The target is methylmalonyl-CoA epimerase: MKLEHIGIAVKDLAASNELFASLLGRAHYKIEAVESEGVSTSFFMAGESKIELLEASRADSPIAKFIEKRGEGIHHLAFEVEDIEAEMKRLQAEGYRLLNETPKRGADNKLICFLHPKSSNGVLVELCQSIKD

The starting nanobody, numbered sequentially along its chain, was: QVQLVESGGGLVQAGGSLRLSCAASGFDDDDYGIRWYRQAPGKEREWVAAIWIFNGDTYYADSVKGRFTISRDNAKNTVYLQMNSLKPEDTAVYYCNVRTIWRLDSRFDYWGQGTQVTVSA

This is the structural model for those sequences.
């Protein structure tokens, strides 16, 4: 299992892009807007892992509500795994609460699932597995 | 563990009113919102209204503003959609859906089974 990315909720993407560019020593390499979900994301490389800065583009966005309730900060951690079904079974047997009963197809040709934040000290954990076709 | 059950659909004449219910269970906190969607035959599912549980904020599609009202009863874990001044174009299957502050992709939302609303001319 390796860290694939960290998602960070921010109020002002432009300001945080400058902050993280200075912190990481390199600018973001991509910005994606998903208007239907009300989120804009900046992507940074940090070694083999990514930093994803998440800005709400609408007041009803999950990111806007996350910030309203919890402030700016880490929204989720994503770990890449070799066998997501085996990991889900292991974690469930160990008492972790899965938000998905089966893996679901996510972005970037990956299978994904989530652990409830109460299982992980208030941090949403994502597991992901690359689909090789 | 999350379960959503819609009820309150039926047949009503144009200009009439109907109240839908979405009973939600399996939540440990109020980190979620309830959204209503509808789907007419041969059309894509469209968003109608939303309410966030922790603060009661409400949102409406332009097509229903002033006619529909979303509300909550947190003691019963139930969200209501009051539909007034109904039109034939409101005919659809109505679904409730849960969105959390933790999910950035609606494909992973929890959905109910739907309830039919039919508005006759």
């Amino acid at each position: 299992m390796k860290l694939e990315h960290i998602g960070i909720a921010v109020k002002d993407l432009a300001a945080s892009n400058e902050l993280f560019a200075s912190l990481l020593g390199r600018a973001h390499y991509k910005i994606e807007a998903v208007e239907s979900e009300g989120v804009s994301t900046s992507f940074f490389m940090a070694g083999e892992s990514k930093i994803e800065l998440l800005e709400a583009s609408r007041a009803d966005s999950p990111i806007a509500k996350f910030i309203e309730k919890r402030g700016e900060g880490i929204h989720h951690l994503a770990f890449e795994v070799e066998d997501i079904e085996a990991e889900m079974k292991r974690l469930q047997a160990e008492g972790y609460r899965l938000l998905n009963e089966t893996p679901k197809r996510g972005a970037d040709n990956k299978l994904i699932c989530f652990l409830h934040p109460k299982s992980s000290n208030g941090v949403l954990v994502e597991l992901c597995q690359s689909i090789k076709d | 563990q999350v379960q959503l059950v819609e009820s309150g659909g039926g047949l009503v004449q144009a200009g009439g009113s109907l109240r839908l219910s979405c009973a939600a269970s399996g939540f440990d906190d109020d980190d979620y919102g309830i959204r209503w969607y509808r789907q007419a035959p041969g059309k894509e599912r469209e968003w109608v209204a939303a309410i966030w549980i922790f603060n009661g904020d409400t949102y409406y599609a332009d097509s229903v503003k002033g006619r529909f009202t979303i509300s909550r009863d947190n003691a019963k874990n139930t969200v209501y959609l009051q539909m007034n001044s109904l039109k034939p174009e409101d005919t659809a299957v109505y679904y409730c859906n849960v969105r959390t502050i933790w999910r950035l992709d609606s494909r992973f939302d929890y959905w109910g089974q739907g309830t039919q609303v039919t508005v006759s001319a």

All structures and outcomes described here were computed by a model, and none was measured in an experiment.

## Design 1: T100D

T100D, in CDR3, outperformed the starting design in silico and became the current lead. Both threonine and aspartate only grazed target P62, so direct contacts did not explain the gain. Elsewhere, binder D29 and the W102 backbone gained hydrogen bonds to target H116 and H75, respectively, suggesting an indirect effect on how the loops sat.

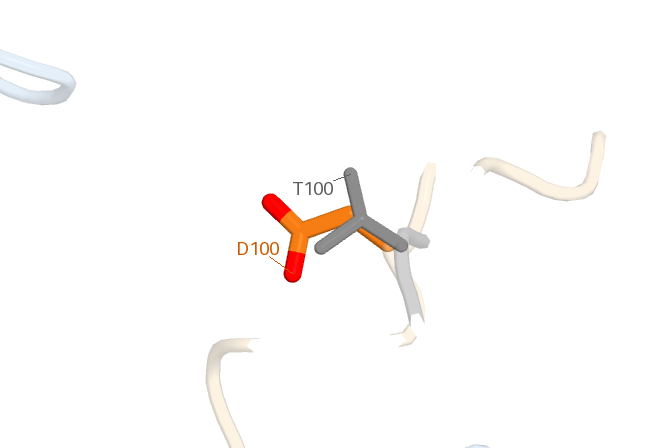
T100D, with no target residue close enough to draw; close-ups show old side chains in gray, new ones in orange and target residues in blue. Only one of the repeated predictions is pictured each time, with dashes for its possible hydrogen bonds; some don't hold up in repeat predictions, and the text doesn't count them.

## Design 2: D30N+I101F+S106T

D30N+I101F+S106T underperformed the current lead by a wide margin in silico, and the model could not place it reliably. In the lead, CDR1's D30 formed a salt bridge with target K69, while CDR3's I101 rested against target K65 and F66 and S106 hydrogen-bonded to target E37. Lost charge or added bulk could each have been responsible.

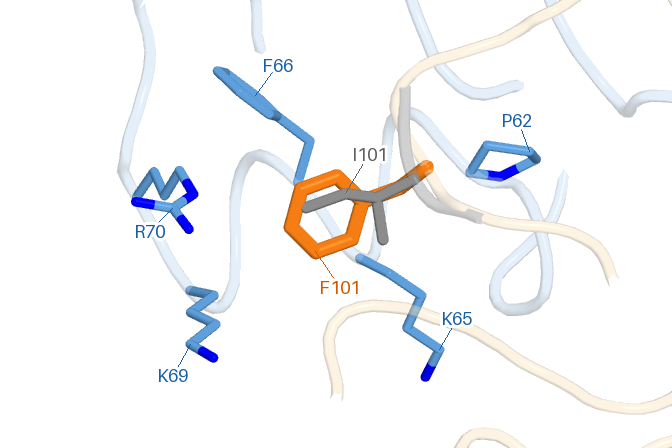
I101F with target P62, K65, F66, K69 and R70.

## Design 3: R103A+R107A

R103A+R107A, both in CDR3, was expected to hurt binding and was set aside. R103 had lain against target L99 and F114, and the two arginines had hydrogen-bonded to the target backbone at L99 and R105. Alanine side chains cannot make such bonds: A103 merely brushed target P62, and A107 settled against target L99. The new contacts apparently did not compensate.

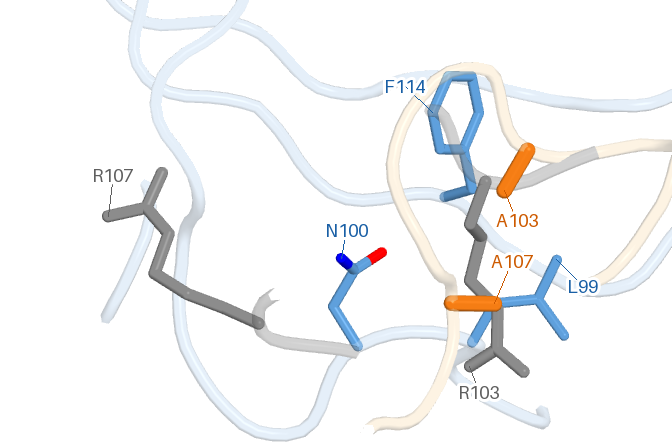
R107A and R103A with target L99, N100 and F114, the old binder laid onto the new pose.

## Design 4: D105T+R107E+F108Y

With D105T+R107E+F108Y, the nanobody underperformed in silico, leaving the lead unchanged. These CDR3 substitutions removed a like-charge pairing between binder D105 and target E37, but also R107's backbone bond. Binder F108 had touched target N100, K104, I112 and F114, whereas Y108 reached only K104. Losing that partly hydrophobic contact may have outweighed any electrostatic relief.

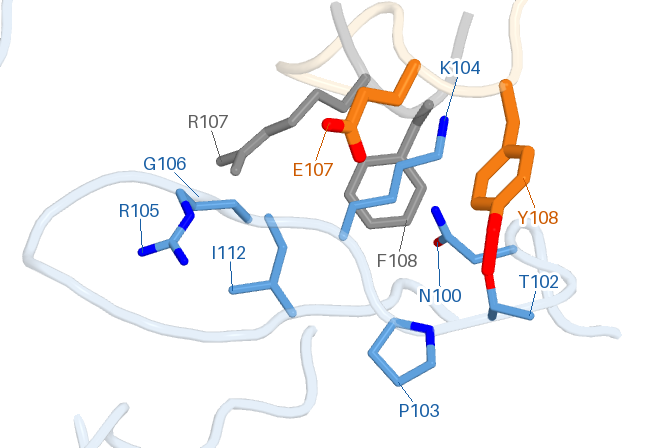
F108Y and R107E with target N100, T102, P103, K104, R105, G106 and I112.

## Design 5: N55L+D105N+R107T

N55L+D105N+R107T was expected to hurt badly, and no dependable pose emerged. Leucine could not reproduce the hydrogen bond from CDR2's N55 to target E68, and threonine was probably too short for R107's bond to the target backbone. Neutralizing binder D105 beside target E37 looked sensible chemically, but its own effect could not be separated.

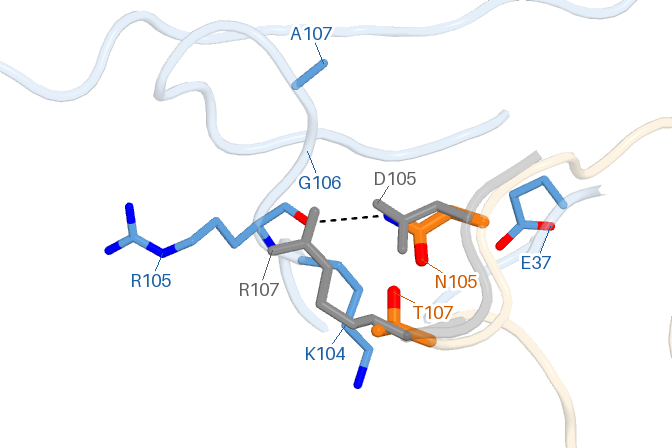
R107T and D105N with target E37, K104, R105, G106 and A107.

## Design 6: I34V+R99K+R103A

I34V+R99K+R103A outperformed the current lead in silico and replaced it. Position 34, in CDR1, had no lasting target contact either way. In CDR3, K99 preserved the salt bridge to target E37, while A103 traded arginine's contacts at target L99 and F114 for one with P62. Binder R35 also gained a hydrogen bond to the target D60 backbone. No substitution could be credited alone, but R103 was evidently dispensable here.

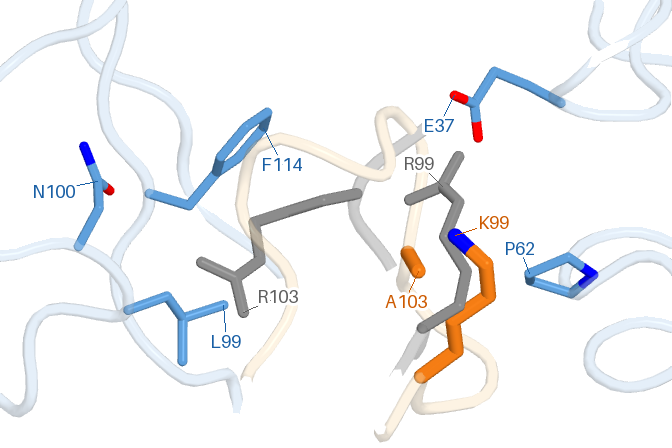
R99K and R103A with target E37, P62, L99, N100 and F114.

## Design 7: F54E

On its own, F54E was expected to hurt severely, leaving no credible pose. The CDR2 phenylalanine had lain across target K65, E68 and K69. Nearby lysines might seem to invite an acid, but their long carbon stems also offer a nonpolar surface. Glutamate probably covered that surface poorly while bringing negative charge close to target E68.

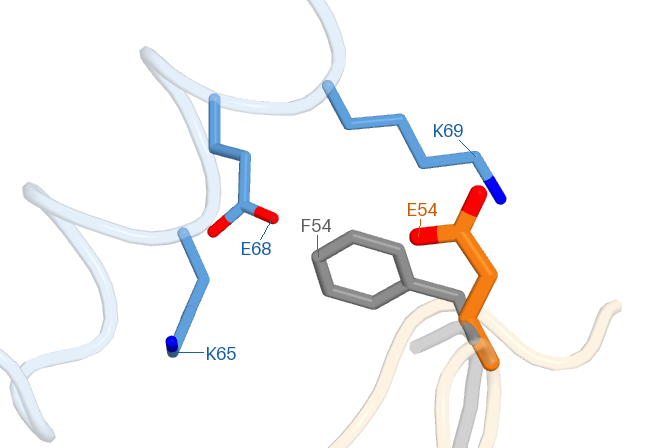
F54E with target K65, E68 and K69, the variant laid onto the earlier design's pose.

## Design 8: D29S+K99R

D29S+K99R was expected to help and became the current lead. In CDR1, D29 had only skimmed target K118, and serine made no steady contact. The restored R99 kept the same partners as lysine, bridging to target E37 and touching P62. With so little changed, the contacts left the gain unexplained.

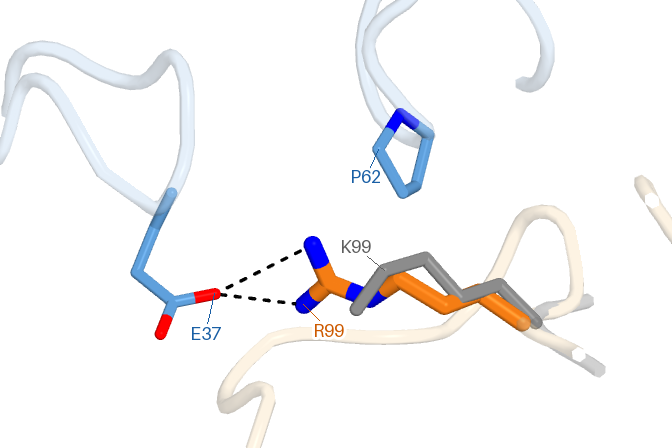
K99R with target E37 and P62.

## Design 9: D31N+D57E

In silico, D31N+D57E underperformed, so the lead stood. In CDR1, N31 still touched target K69, but a hydrogen bond replaced the salt bridge. In CDR2, E57 kept both aspartate's bridge to target K65 and its uncomfortable proximity to E68. The lost charge at 31 was the more visible cost, though the longer acid at 57 may have contributed.

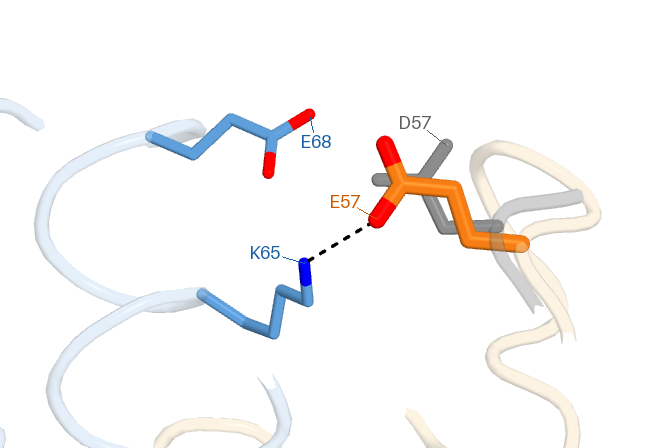
D57E with target K65 and E68.

## Design 10: I53V+R107A

I53V+R107A outperformed the current lead in silico and was carried forward. Neither residue at CDR2 position 53 held a target contact. A107 gave up the hydrogen bond to the target R105 backbone and instead lay against F114, which binder D105 now touched too. Binder I101 reached target K69, while S106 lost a backbone bond to target E37. A smaller side chain may have let CDR3 reseat.

Both alanines from design 3 were now in the lead, so their expected effect seemed to depend on the surrounding sequence.

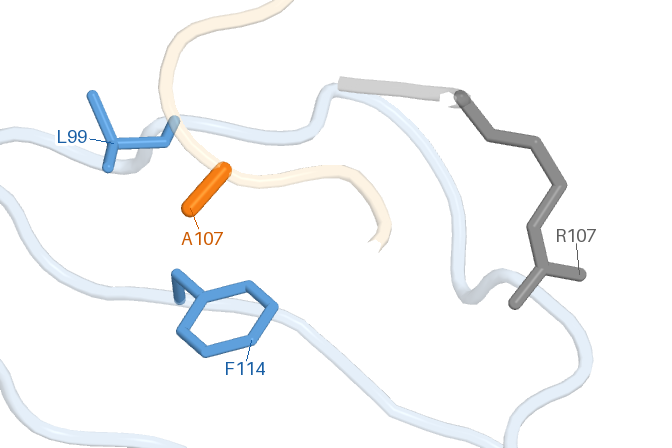
R107A with target L99 and F114, the old binder laid onto the new pose.

## Design 11: D100A+A103R+Y110R

D100A+A103R+Y110R underperformed heavily in silico and could not be placed with confidence. In the lead, binder A103 sat against target P62, while D100 and Y110 only brushed target P62 and L99, respectively. Removing an acid and adding two arginines made CDR3 considerably more positive, which may have suited this lysine-rich site poorly.

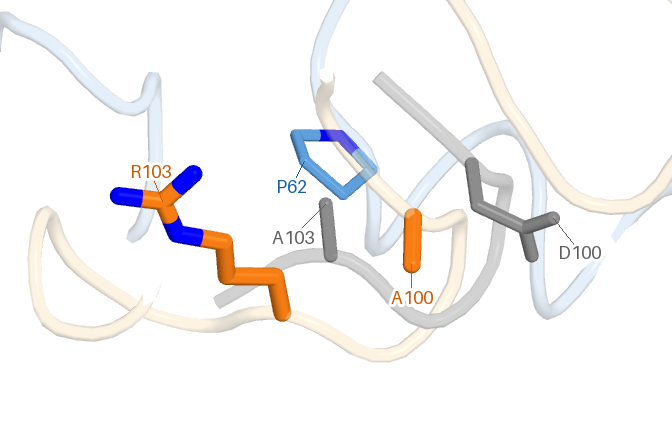
A103R and D100A with target P62.

## Design 12: G26L+D28E+D31G

Changing CDR1 with G26L+D28E+D31G was expected to hurt greatly, and the pose became uncertain. Binder G26 had scarcely met target R97, but D28 had formed a salt bridge with it, and D31 another with target K69. Glycine removed the latter charge and glutamate lengthened the former's reach. Moving a glycine from 26 to 31 may also have altered the loop's shape.

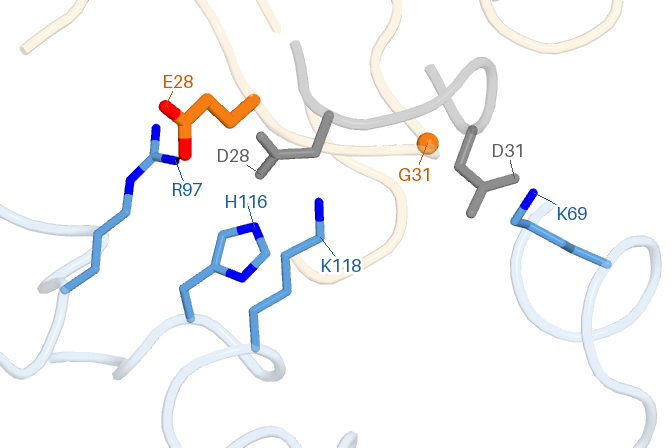
D28E and D31G with target K69, R97, H116 and K118.

## Design 13: V34M+D100S+A103R

V34M+D100S+A103R also underperformed sharply in silico, with no trustworthy pose. Binder V34 had made no stable target contact, so methionine would probably have acted within the nanobody. As in design 11, the acid at 100 was removed while arginine replaced the alanine beside target P62. That shared pair was a plausible cause, though neither change was tested alone in this lead.

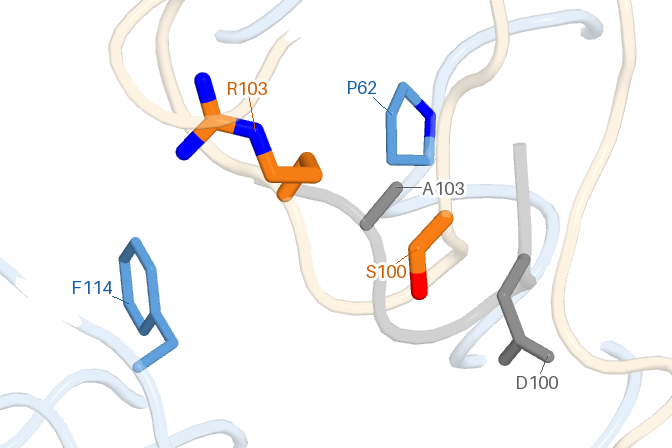
A103R and D100S with target P62 and F114.

## Design 14: W102Y+L104R

For W102Y+L104R, in CDR3, the computed outcome was a large underperformance. Y102 kept contact with target F66, P117 and L124 and the backbone bond to H75, but no longer packed against R70 or H75 as tryptophan had. R104 exchanged leucine's contact with target H75 for one with H76 and salt bridges to target E52 and E126. Burying charges carries a cost in lost hydration, so these bridges may not have repaid the reduced nonpolar packing.

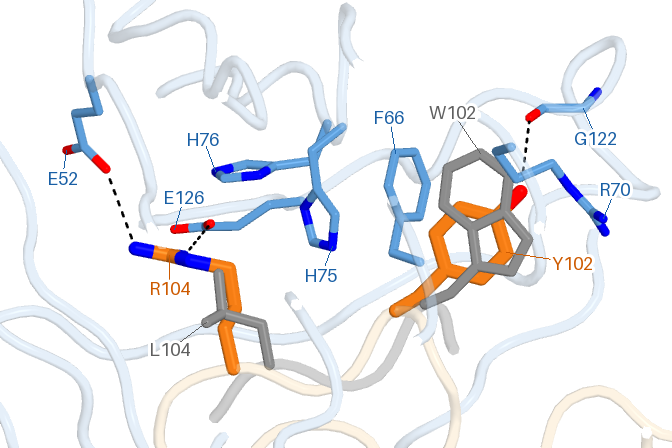
W102Y and L104R with target E52, F66, R70, H75, H76, G122 and E126.

## Design 15: N55D+G56D+D57E

N55D+G56D+D57E was expected to hurt substantially and was not kept. D55 gained a salt bridge to target K65, but replaced a hydrogen bond to target E68 with a like-charge encounter. D56 found no steady partner, and E57 retained aspartate's contacts. Three consecutive CDR2 acids probably repelled one another and target E68, and losing glycine may have strained the turn.

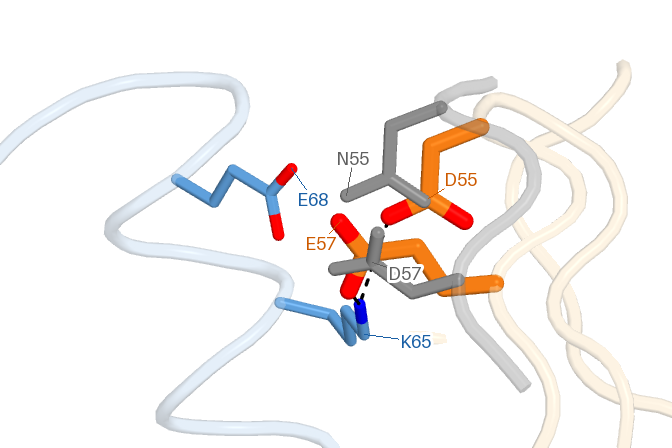
D57E and N55D with target K65 and E68.

## Design 16: Y59R+D105E+F108W

Y59R+D105E+F108W underperformed markedly in silico and yielded no reliable pose. CDR2's Y59 had rested against target A59, D60 and K65, hydrogen-bonding to the lysine, which arginine might repel. In CDR3, D105 had touched target I112 and F114, and F108 had fitted against target L99, H116 and P117. Larger side chains could have crowded either spot.

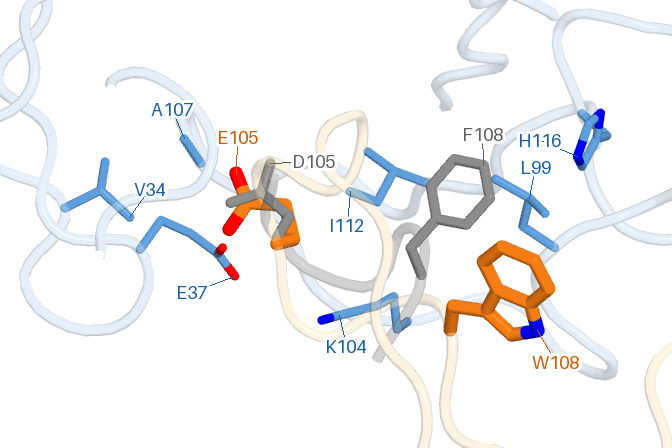
D105E and F108W with target V34, E37, L99, K104, A107, I112 and H116.

## Design 17: D30P+D100N

D30P+D100N was expected to hurt considerably, and the lead was retained. Proline abolished the CDR1 salt bridge to target K69 and would also constrain the backbone. N100, like aspartate, only grazed target P62, but binder S106 lost its contacts with target N100 and K104. Both lost charges could have mattered.

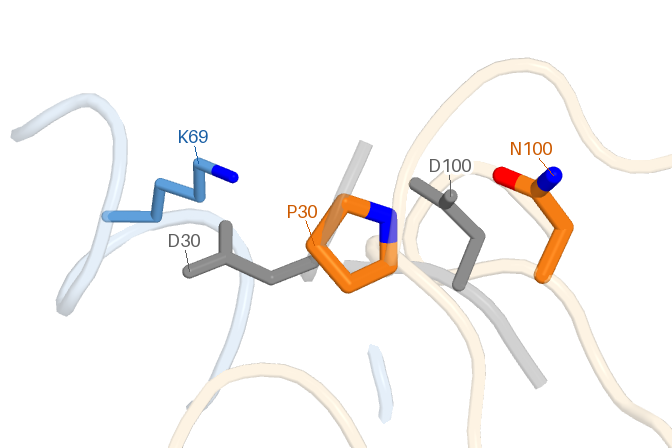
D100N and D30P with target K69.

## What the predictions favor

Design 10 was the best overall. It carried D29S+I34V+I53V+T100D+R103A+R107A, far outperformed the start in silico and had a confidently predicted interface.

Its sequence was: QVQLVESGGGLVQAGGSLRLSCAASGFDSDDYGVRWYRQAPGKEREWVAAIWVFNGDTYYADSVKGRFTISRDNAKNTVYLQMNSLKPEDTAVYYCNVRDIWALDSAFDYWGQGTQVTVSA

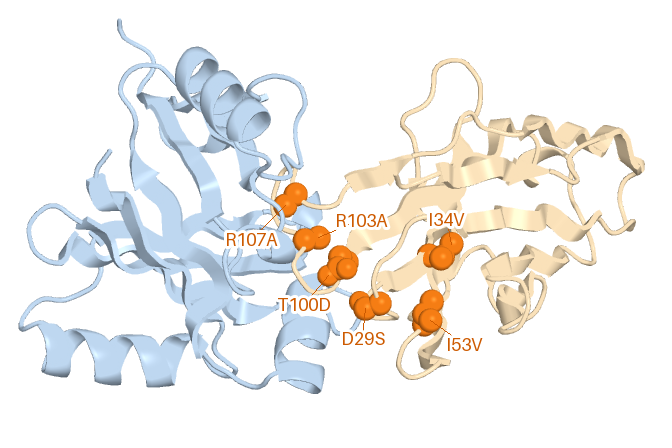
The whole final complex, with the target pale blue, the binder pale orange and side chains that differ from the start as orange spheres.

The predictions favor CDR1 acids facing the target's basic residues: D28 at R97, and D30 and D31 at K69. In CDR2, they favor aromatic W52, F54 and Y59 around the target's K65 helix, with neutral N55 bonding to target E68 and D57 bridging to K65. Of these positions, only 54 was tested alone.

In CDR3, the favored pattern is a positive side chain at 99 for target E37, and nonpolar I101, W102, L104 and F108 for the surface around target F66, H75, L99 and P117. Alanines at 103 and 107 suited target P62 and F114 in the final context. Aspartate is favored at 100 despite minimal contact: it helped alone, and every design that replaced it fared far worse, albeit with other substitutions.

The predictions argue against stripping the CDR1 acids that form salt bridges, adding negative charge near target E68, and swapping well-packed nonpolar side chains for charged ones, even when new salt bridges appear.